Client: My target is holo-[acyl-carrier-protein] synthase from Chloroflexota: MTNAIGVDIIENHRIELAIQKHGSRFLNRVFTSQELQYCKGRIPSLAVRWAAKESVGKAFGTGISGISFTDIEVVCDEHGKPFIVLHGNAKRLASEKGFNTVHVSLSHTRETSIAFVVID

My starting design is an 80-residue minibinder: DITVKSKKLDGDTLTVTLNDKDNDTLVLSLKDMKEEQQGKDEVAYSKDVTIKSGERIHVMMNLNKKTGKFLVIVYILPSQ

Predicted starting complex, target first:
Amino acid sequence: MTNAIGVDIIENHRIELAIQKHGSRFLNRVFTSQELQYCKGRIPSLAVRWAAKESVGKAFGTGISGISFTDIEVVCDEHGKPFIVLHGNAKRLASEKGFNTVHVSLSHTRETSIAFVVID
Amino acid sequence: DITVKSKKLDGDTLTVTLNDKDNDTLVLSLKDMKEEQQGKDEVAYSKDVTIKSGERIHVMMNLNKKTGKFLVIVYILPSQ
């Protein structure tokens, strides 16, 4: 049984600054269209998804090197419960490492977002 | 790559100038945008726009009705 853990905390205003500086390049590079539609421009919602993607990279032990942020997608069920869908190189790397399920928990305040990832 | 160069909300008219290929200026009436409540004091207005280059973009304004502060977010719509 393989277990990996990743955690990331980020100040929400850093996401707002990245949007101000880089605009569509940042948004389209980091978030899937479904994530953008779900977040509806809410900065804490975007920030916590950034933290989730970083947390997966930490759990992989490589950071996000060699994978795209959009390869790590946060999807919410009908009750708003988040789960991770891996695509592309992230999916390939997870298979290579013998990882099965990526579990995630998300939380934020108005100022700060955190994501915690457990992989089994 | 598109950034917001300037933004102004005057009554129900949102004016957004873009740093893009053609230096587009968007003049949008809030009455013509999709309105969604996002919290007690927050509302979002959004619209899909085709700019001079032919690219389709999503324009969103998040307005805090209590403070009057607002953020404009622009991203390129994905092709189907």

How does it sit?

Consultant: The structures and binding outcomes here are all computed predictions, not lab measurements. On binder strand 7, L71 rests against target E16 and I43, I73 against G41, and Y75 against L27 and L36. Binder I76 touches target S24, and its backbone hydrogen-bonds to N28.

Strands 4 and 6 meet a target loop. Binder E36 and M60 lean on its K40, Q38 bonds to the K40 backbone and touches R42, and N62 bonds to the G41 backbone. At the binder's N-terminus, D1 forms a salt bridge with target R25, the I2 backbone bonds to S24, and T3 touches H22.

Client: Does the L71P mutant hold the target more tightly?

Consultant: Seemingly not; its predicted grip loosens sharply. Leucine covers target E16 and I43, whereas the mutant cannot be placed reliably. Proline lacks a backbone NH, so it may distort strand 7 as well as removing that cover.

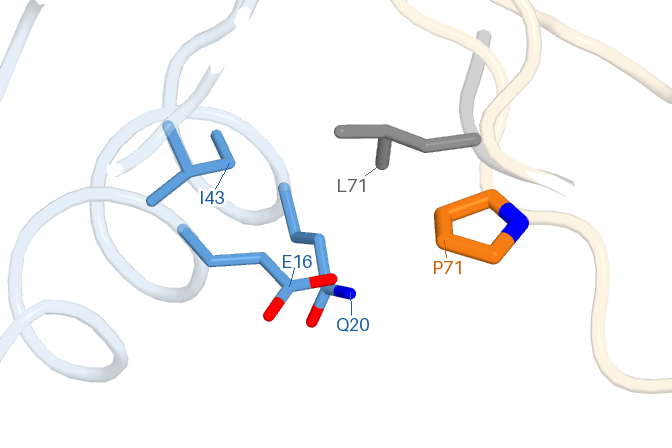
L71P beside target E16, Q20 and I43, with the old side chain gray, the new one orange and target residues blue. Only one of the repeated predictions is pictured each time, with dashes for its possible hydrogen bonds; the text counts only contacts that most of the models share.

Client: Is Y75M better, worse or the same as the working design?

Consultant: Far worse, by prediction. The tyrosine ring lies against target L27 and L36, and with methionine no dependable arrangement emerges. A thin, flexible chain probably covers those leucines less well.

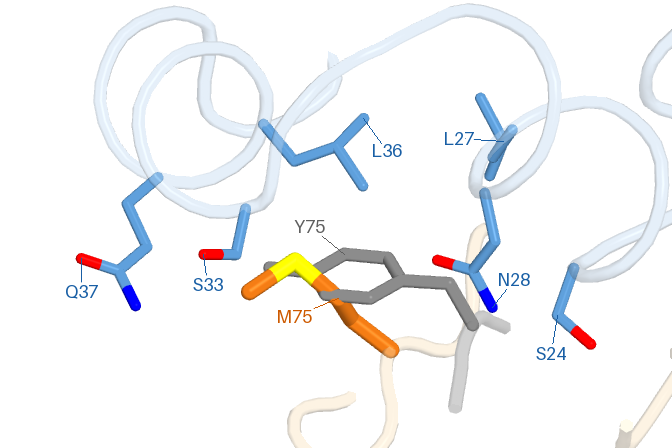
Y75M with nearby target residues, including L27 and L36.

Client: So if I introduce I2T, does binding go down?

Consultant: Yes, predicted binding drops steeply, leaving the binder's position uncertain. I2 bonds to target S24 through its backbone, which threonine also has, so the contacts don't explain the loss.

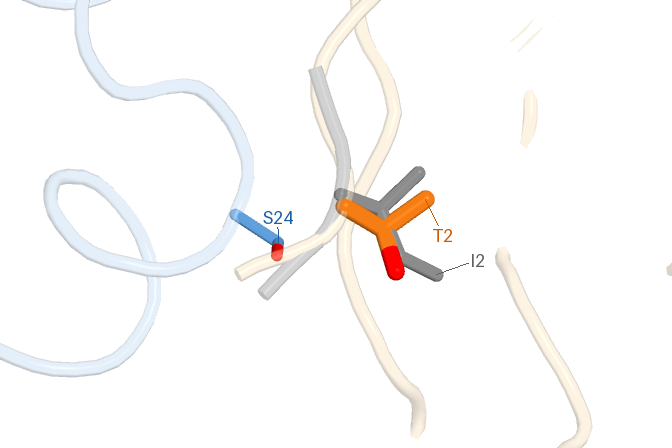
I2T near target S24, with the mutant laid onto the earlier pose.

Client: Do D1V and Y75Q together weaken binding?

Consultant: Yes, greatly in the model, which finds no convincing fit. Valine cannot keep the salt bridge to target R25, and glutamine offers a polar amide to the oily L27 and L36. Either swap could be responsible.

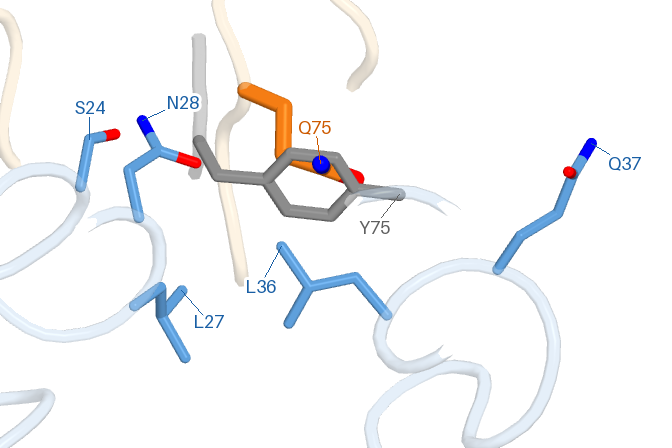
Y75Q with target residues including L27, N28 and L36.

Client: After Q38V, N62V and L71A, how well does it bind?

Consultant: Much less well, the prediction says, with no settled placement. The valines cannot make side-chain hydrogen bonds to the target's K40 and G41 backbone, and alanine has less reach toward E16 and I43. Their separate costs are unknown.

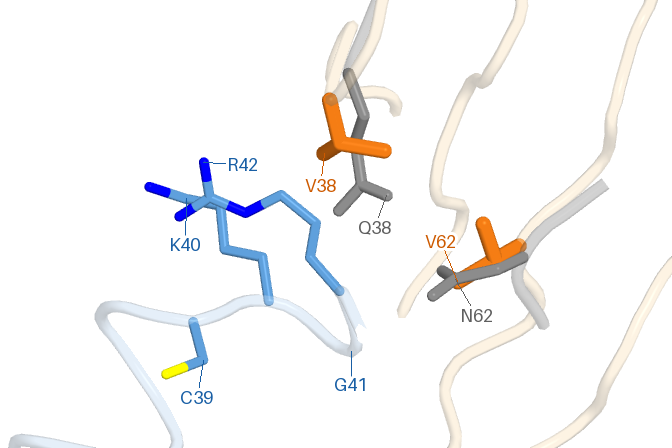
Q38V and N62V beside target C39, K40, G41 and R42.

Client: Is N64D predicted to improve on the working design?

Consultant: Yes, an improvement, and it carries forward. Neither asparagine nor aspartate at this strand 6 position keeps a steady contact with the target. Negative charge might suit the target loop bearing K40 and R42, but that is conjecture.

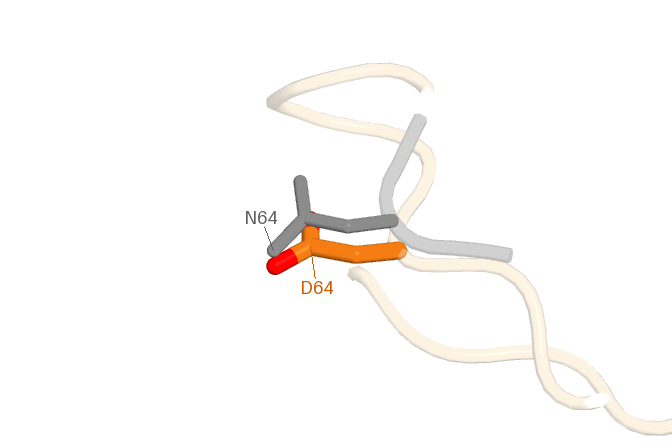
N64D, with no target residue close enough to draw.

Client: Does adding V16I, D24E and Q38V tighten the hold?

Consultant: Seemingly yes; predicted binding improves, and all three join the working design. V38 gives up the bond to the target's K40 backbone and nestles against K40 and R42, whose long carbon stems can suit valine. Binder N62 moves its bond from the G41 backbone to that of K40. Binder positions 16 and 24 make no lasting target contact, and no single swap can take the credit.

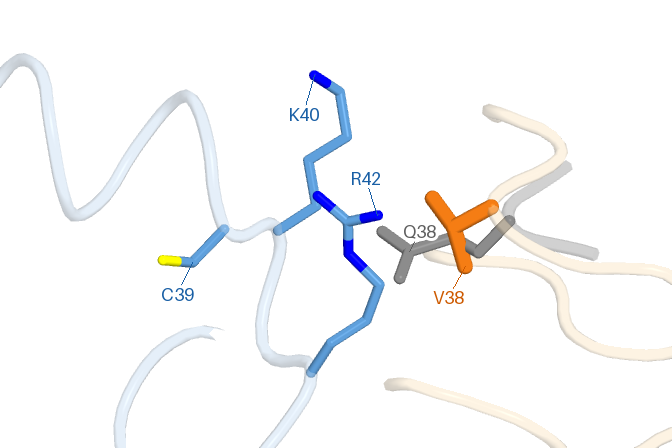
Q38V beside target C39, K40 and R42.

Client: Is the mutant with N62A, I73M and Y75F better, worse or the same?

Consultant: Predicted to be far worse, with no trustworthy pose. Alanine cannot bond to the target's K40 backbone, methionine replaces a branched side chain now touching target I19 and G41, and phenylalanine keeps the ring but drops the hydroxyl. Any of these might matter.

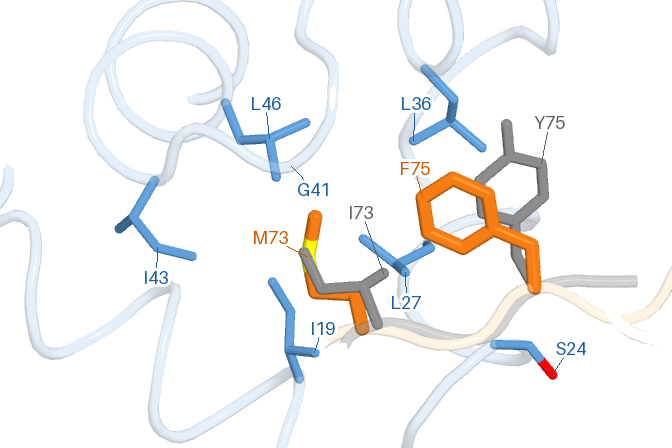
I73M and Y75F with target residues including I19, L27, L36 and G41.

Client: If I introduce H58R, N62R and I76L, does binding go down?

Consultant: Yes, computed binding falls a long way, despite new contacts. Binder R58 gains a hydrogen bond to target Q37, and R62 bonds to the backbone of C39 as well as K40. However, R62 brings positive charge close to target R42, and L76 keeps the backbone bond to N28 but loses touch with S24. Repulsion and lost packing may outweigh the gains.

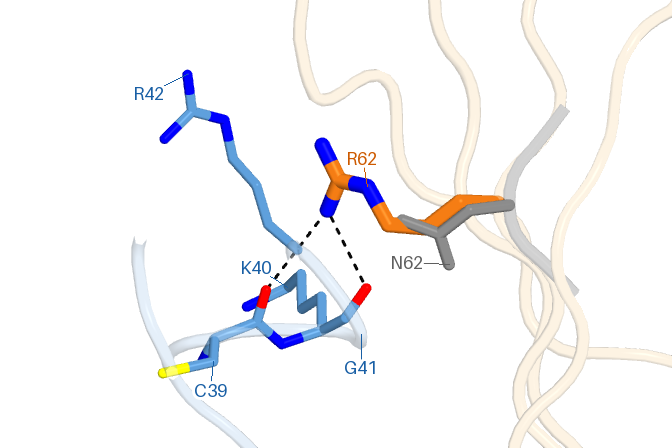
N62R beside target C39, K40, G41 and R42.

Client: Does V38Q weaken binding?

Consultant: Yes, it is predicted to weaken it severely. Valine's fit against target K40 and R42 gives way to an uncertain placement. That suggests valine matters in this working design, though the contacts don't show why glutamine, present at the start, fares so poorly.

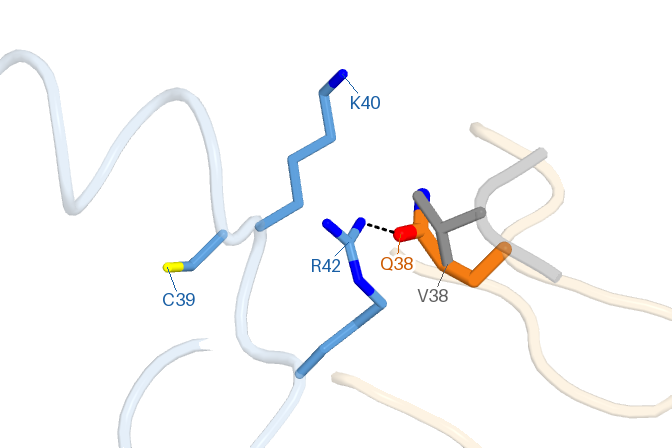
V38Q beside target C39, K40 and R42.

Client: After M60Q, how well does the working design bind?

Consultant: Probably far less well, going by the model. Methionine lies against target K40, while glutamine bonds to its backbone. Binder V38 gains a backbone bond to target R42, and Y75 reaches S24, but I2 loses its bonds to S24 and I73 leaves G41. The new bond seems to come at a cost elsewhere.

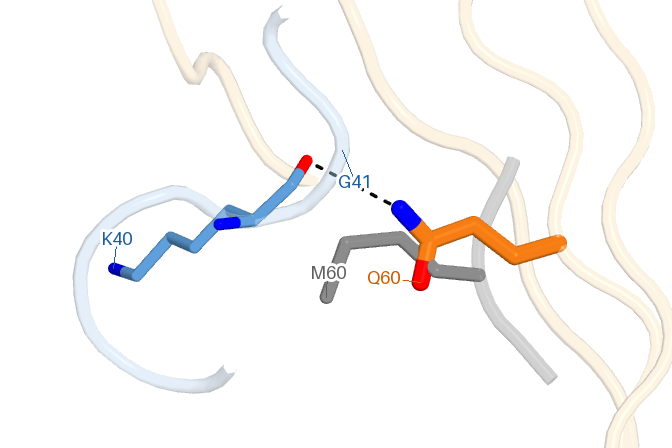
M60Q beside target K40 and G41.

Client: Would I2Y, N62E and I73T be a predicted improvement?

Consultant: No, a large step backward, without a clear binding position. Glutamate cannot donate a hydrogen bond as N62 may to the target's K40 backbone. Threonine offers less oily surface to target I19 and G41, and tyrosine adds bulk near S24. These possible causes can't be separated.

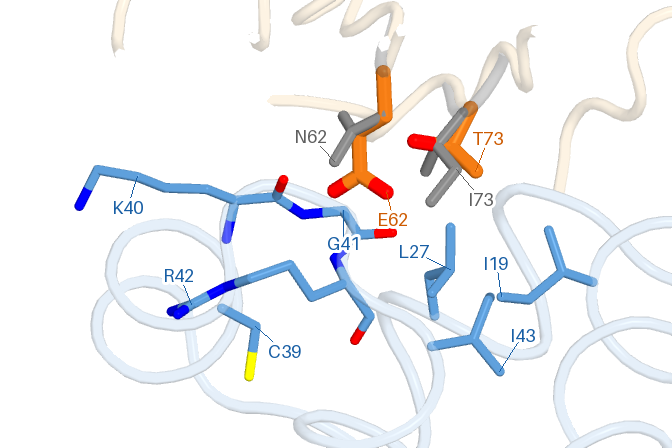
N62E and I73T, laid onto the earlier pose, near target residues including I19, K40 and G41.

Client: Do K21E, Y75F and I76P give a tighter grip?

Consultant: Seemingly not; the modelled grip is far looser and the pose unresolved. Proline could disrupt strand 7 and its backbone bond to target N28. The ring facing target L27 and L36 also loses its hydroxyl, while binder K21 has no steady contact to lose. Proline is a plausible but unproven culprit.

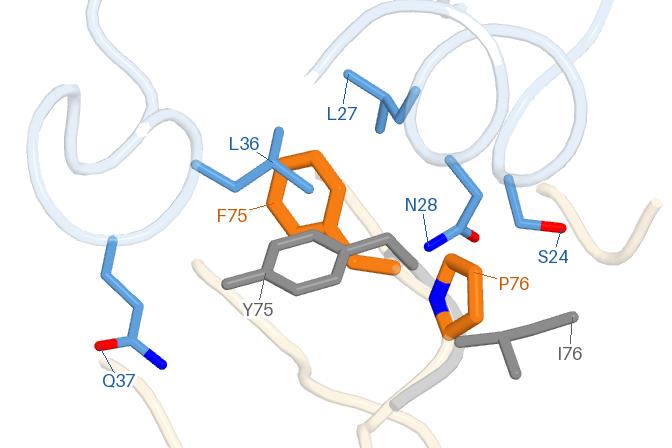
Y75F and I76P, laid onto the earlier pose, near target S24, L27, N28, L36 and Q37.

Client: Are I2M, E36D and N62Y together better, worse or the same?

Consultant: Far worse in the prediction, with no reliable fit. Aspartate shortens the side chain touching target K40, and tyrosine may crowd the K40 and G41 backbone where asparagine fits. Methionine's effect beside target S24 is unclear.

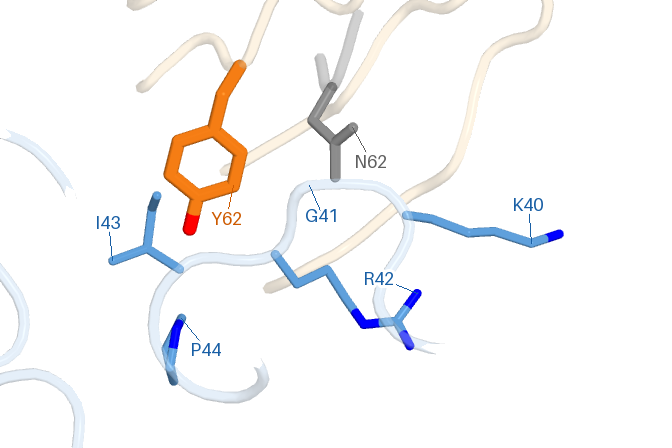
N62Y with target residues including K40, G41 and R42.

Client: If I put Y75M into the current working design, does binding go down?

Consultant: Yes, a large drop is expected. Methionine keeps target L36 but trades L27 for S33 and Q37, and the binder shifts. I2 loses its bond to the target's S24 backbone, T3 leaves H22, and I73 leaves G41. Tyrosine therefore seems to help position the whole binder.

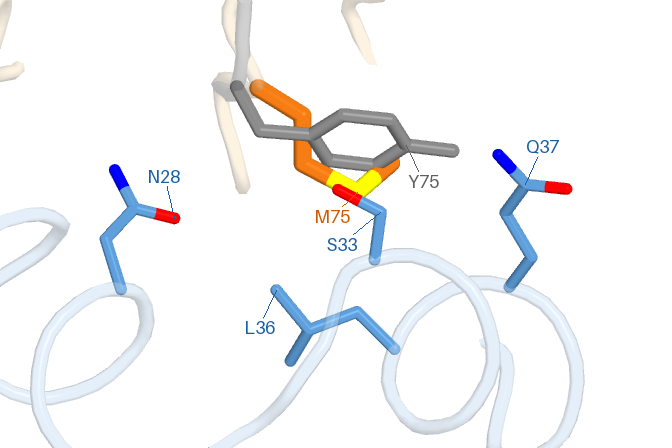
Y75M near target N28, S33, L36 and Q37, with the old binder laid onto the new pose.

Client: Do V38Q and M60Q together weaken binding?

Consultant: No, they strengthen predicted binding, and both are kept, although each alone is far worse. Two nonpolar side chains resting on target K40 become amides that bond to its backbone, with Q38 still touching R42. Binder N62 returns its bond to the G41 backbone, though it packs less there, and E36 leaves K40. Binder L71 gains target Q20, and P78 gains S33. Perhaps the amides at 38, 60 and 62 fit this loop best as a set.

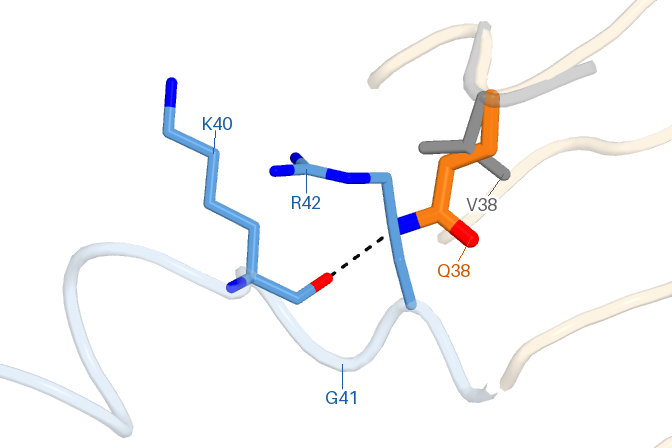
V38Q near target K40, G41 and R42, with the old binder laid onto the new pose.

Client: Which design ranks highest overall?

Consultant: The one carrying V16I, D24E, M60Q and N64D: DITVKSKKLDGDTLTITLNDKDNETLVLSLKDMKEEQQGKDEVAYSKDVTIKSGERIHVQMNLDKKTGKFLVIVYILPSQ

Its predicted binding is far better than the starting design's. The confidently modelled interface also includes a salt bridge from binder E42 to target R110, and a bond between the backbones of binder V74 and target S24.

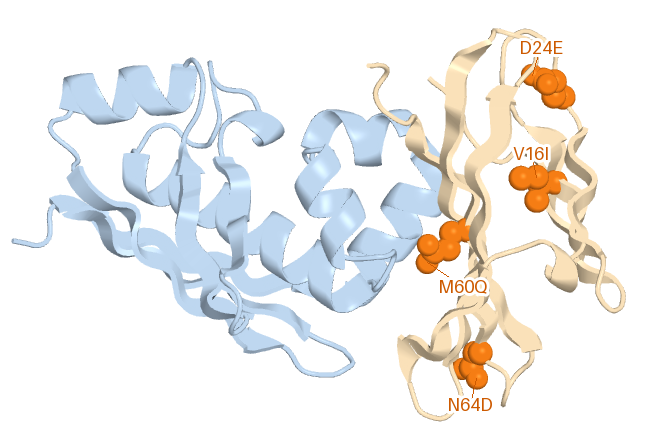
The final complex, with the target pale blue, the binder pale orange and side chains that differ from the start as orange spheres.

Client: What does this target want from a binder?

Consultant: The predictions favor neutral amides at binder 38, 60 and 62, bonding to the target's K40 and G41 backbone. Positions 38 and 60 are best judged together, since V38 with M60 outranks either single swap toward the glutamine pair. Aspartate is favored at 64, without direct contact.

They also favor a hydrophobic strand 7, with Y75 against target L27 and L36, and L71 against I43. Isoleucine beats threonine at binder position 2, while support for D1, I73 and I76 comes only from combined swaps. They argue against methionine at 75 and proline in strand 7 and, less certainly, against bulky or charged residues at 62, beside target R42.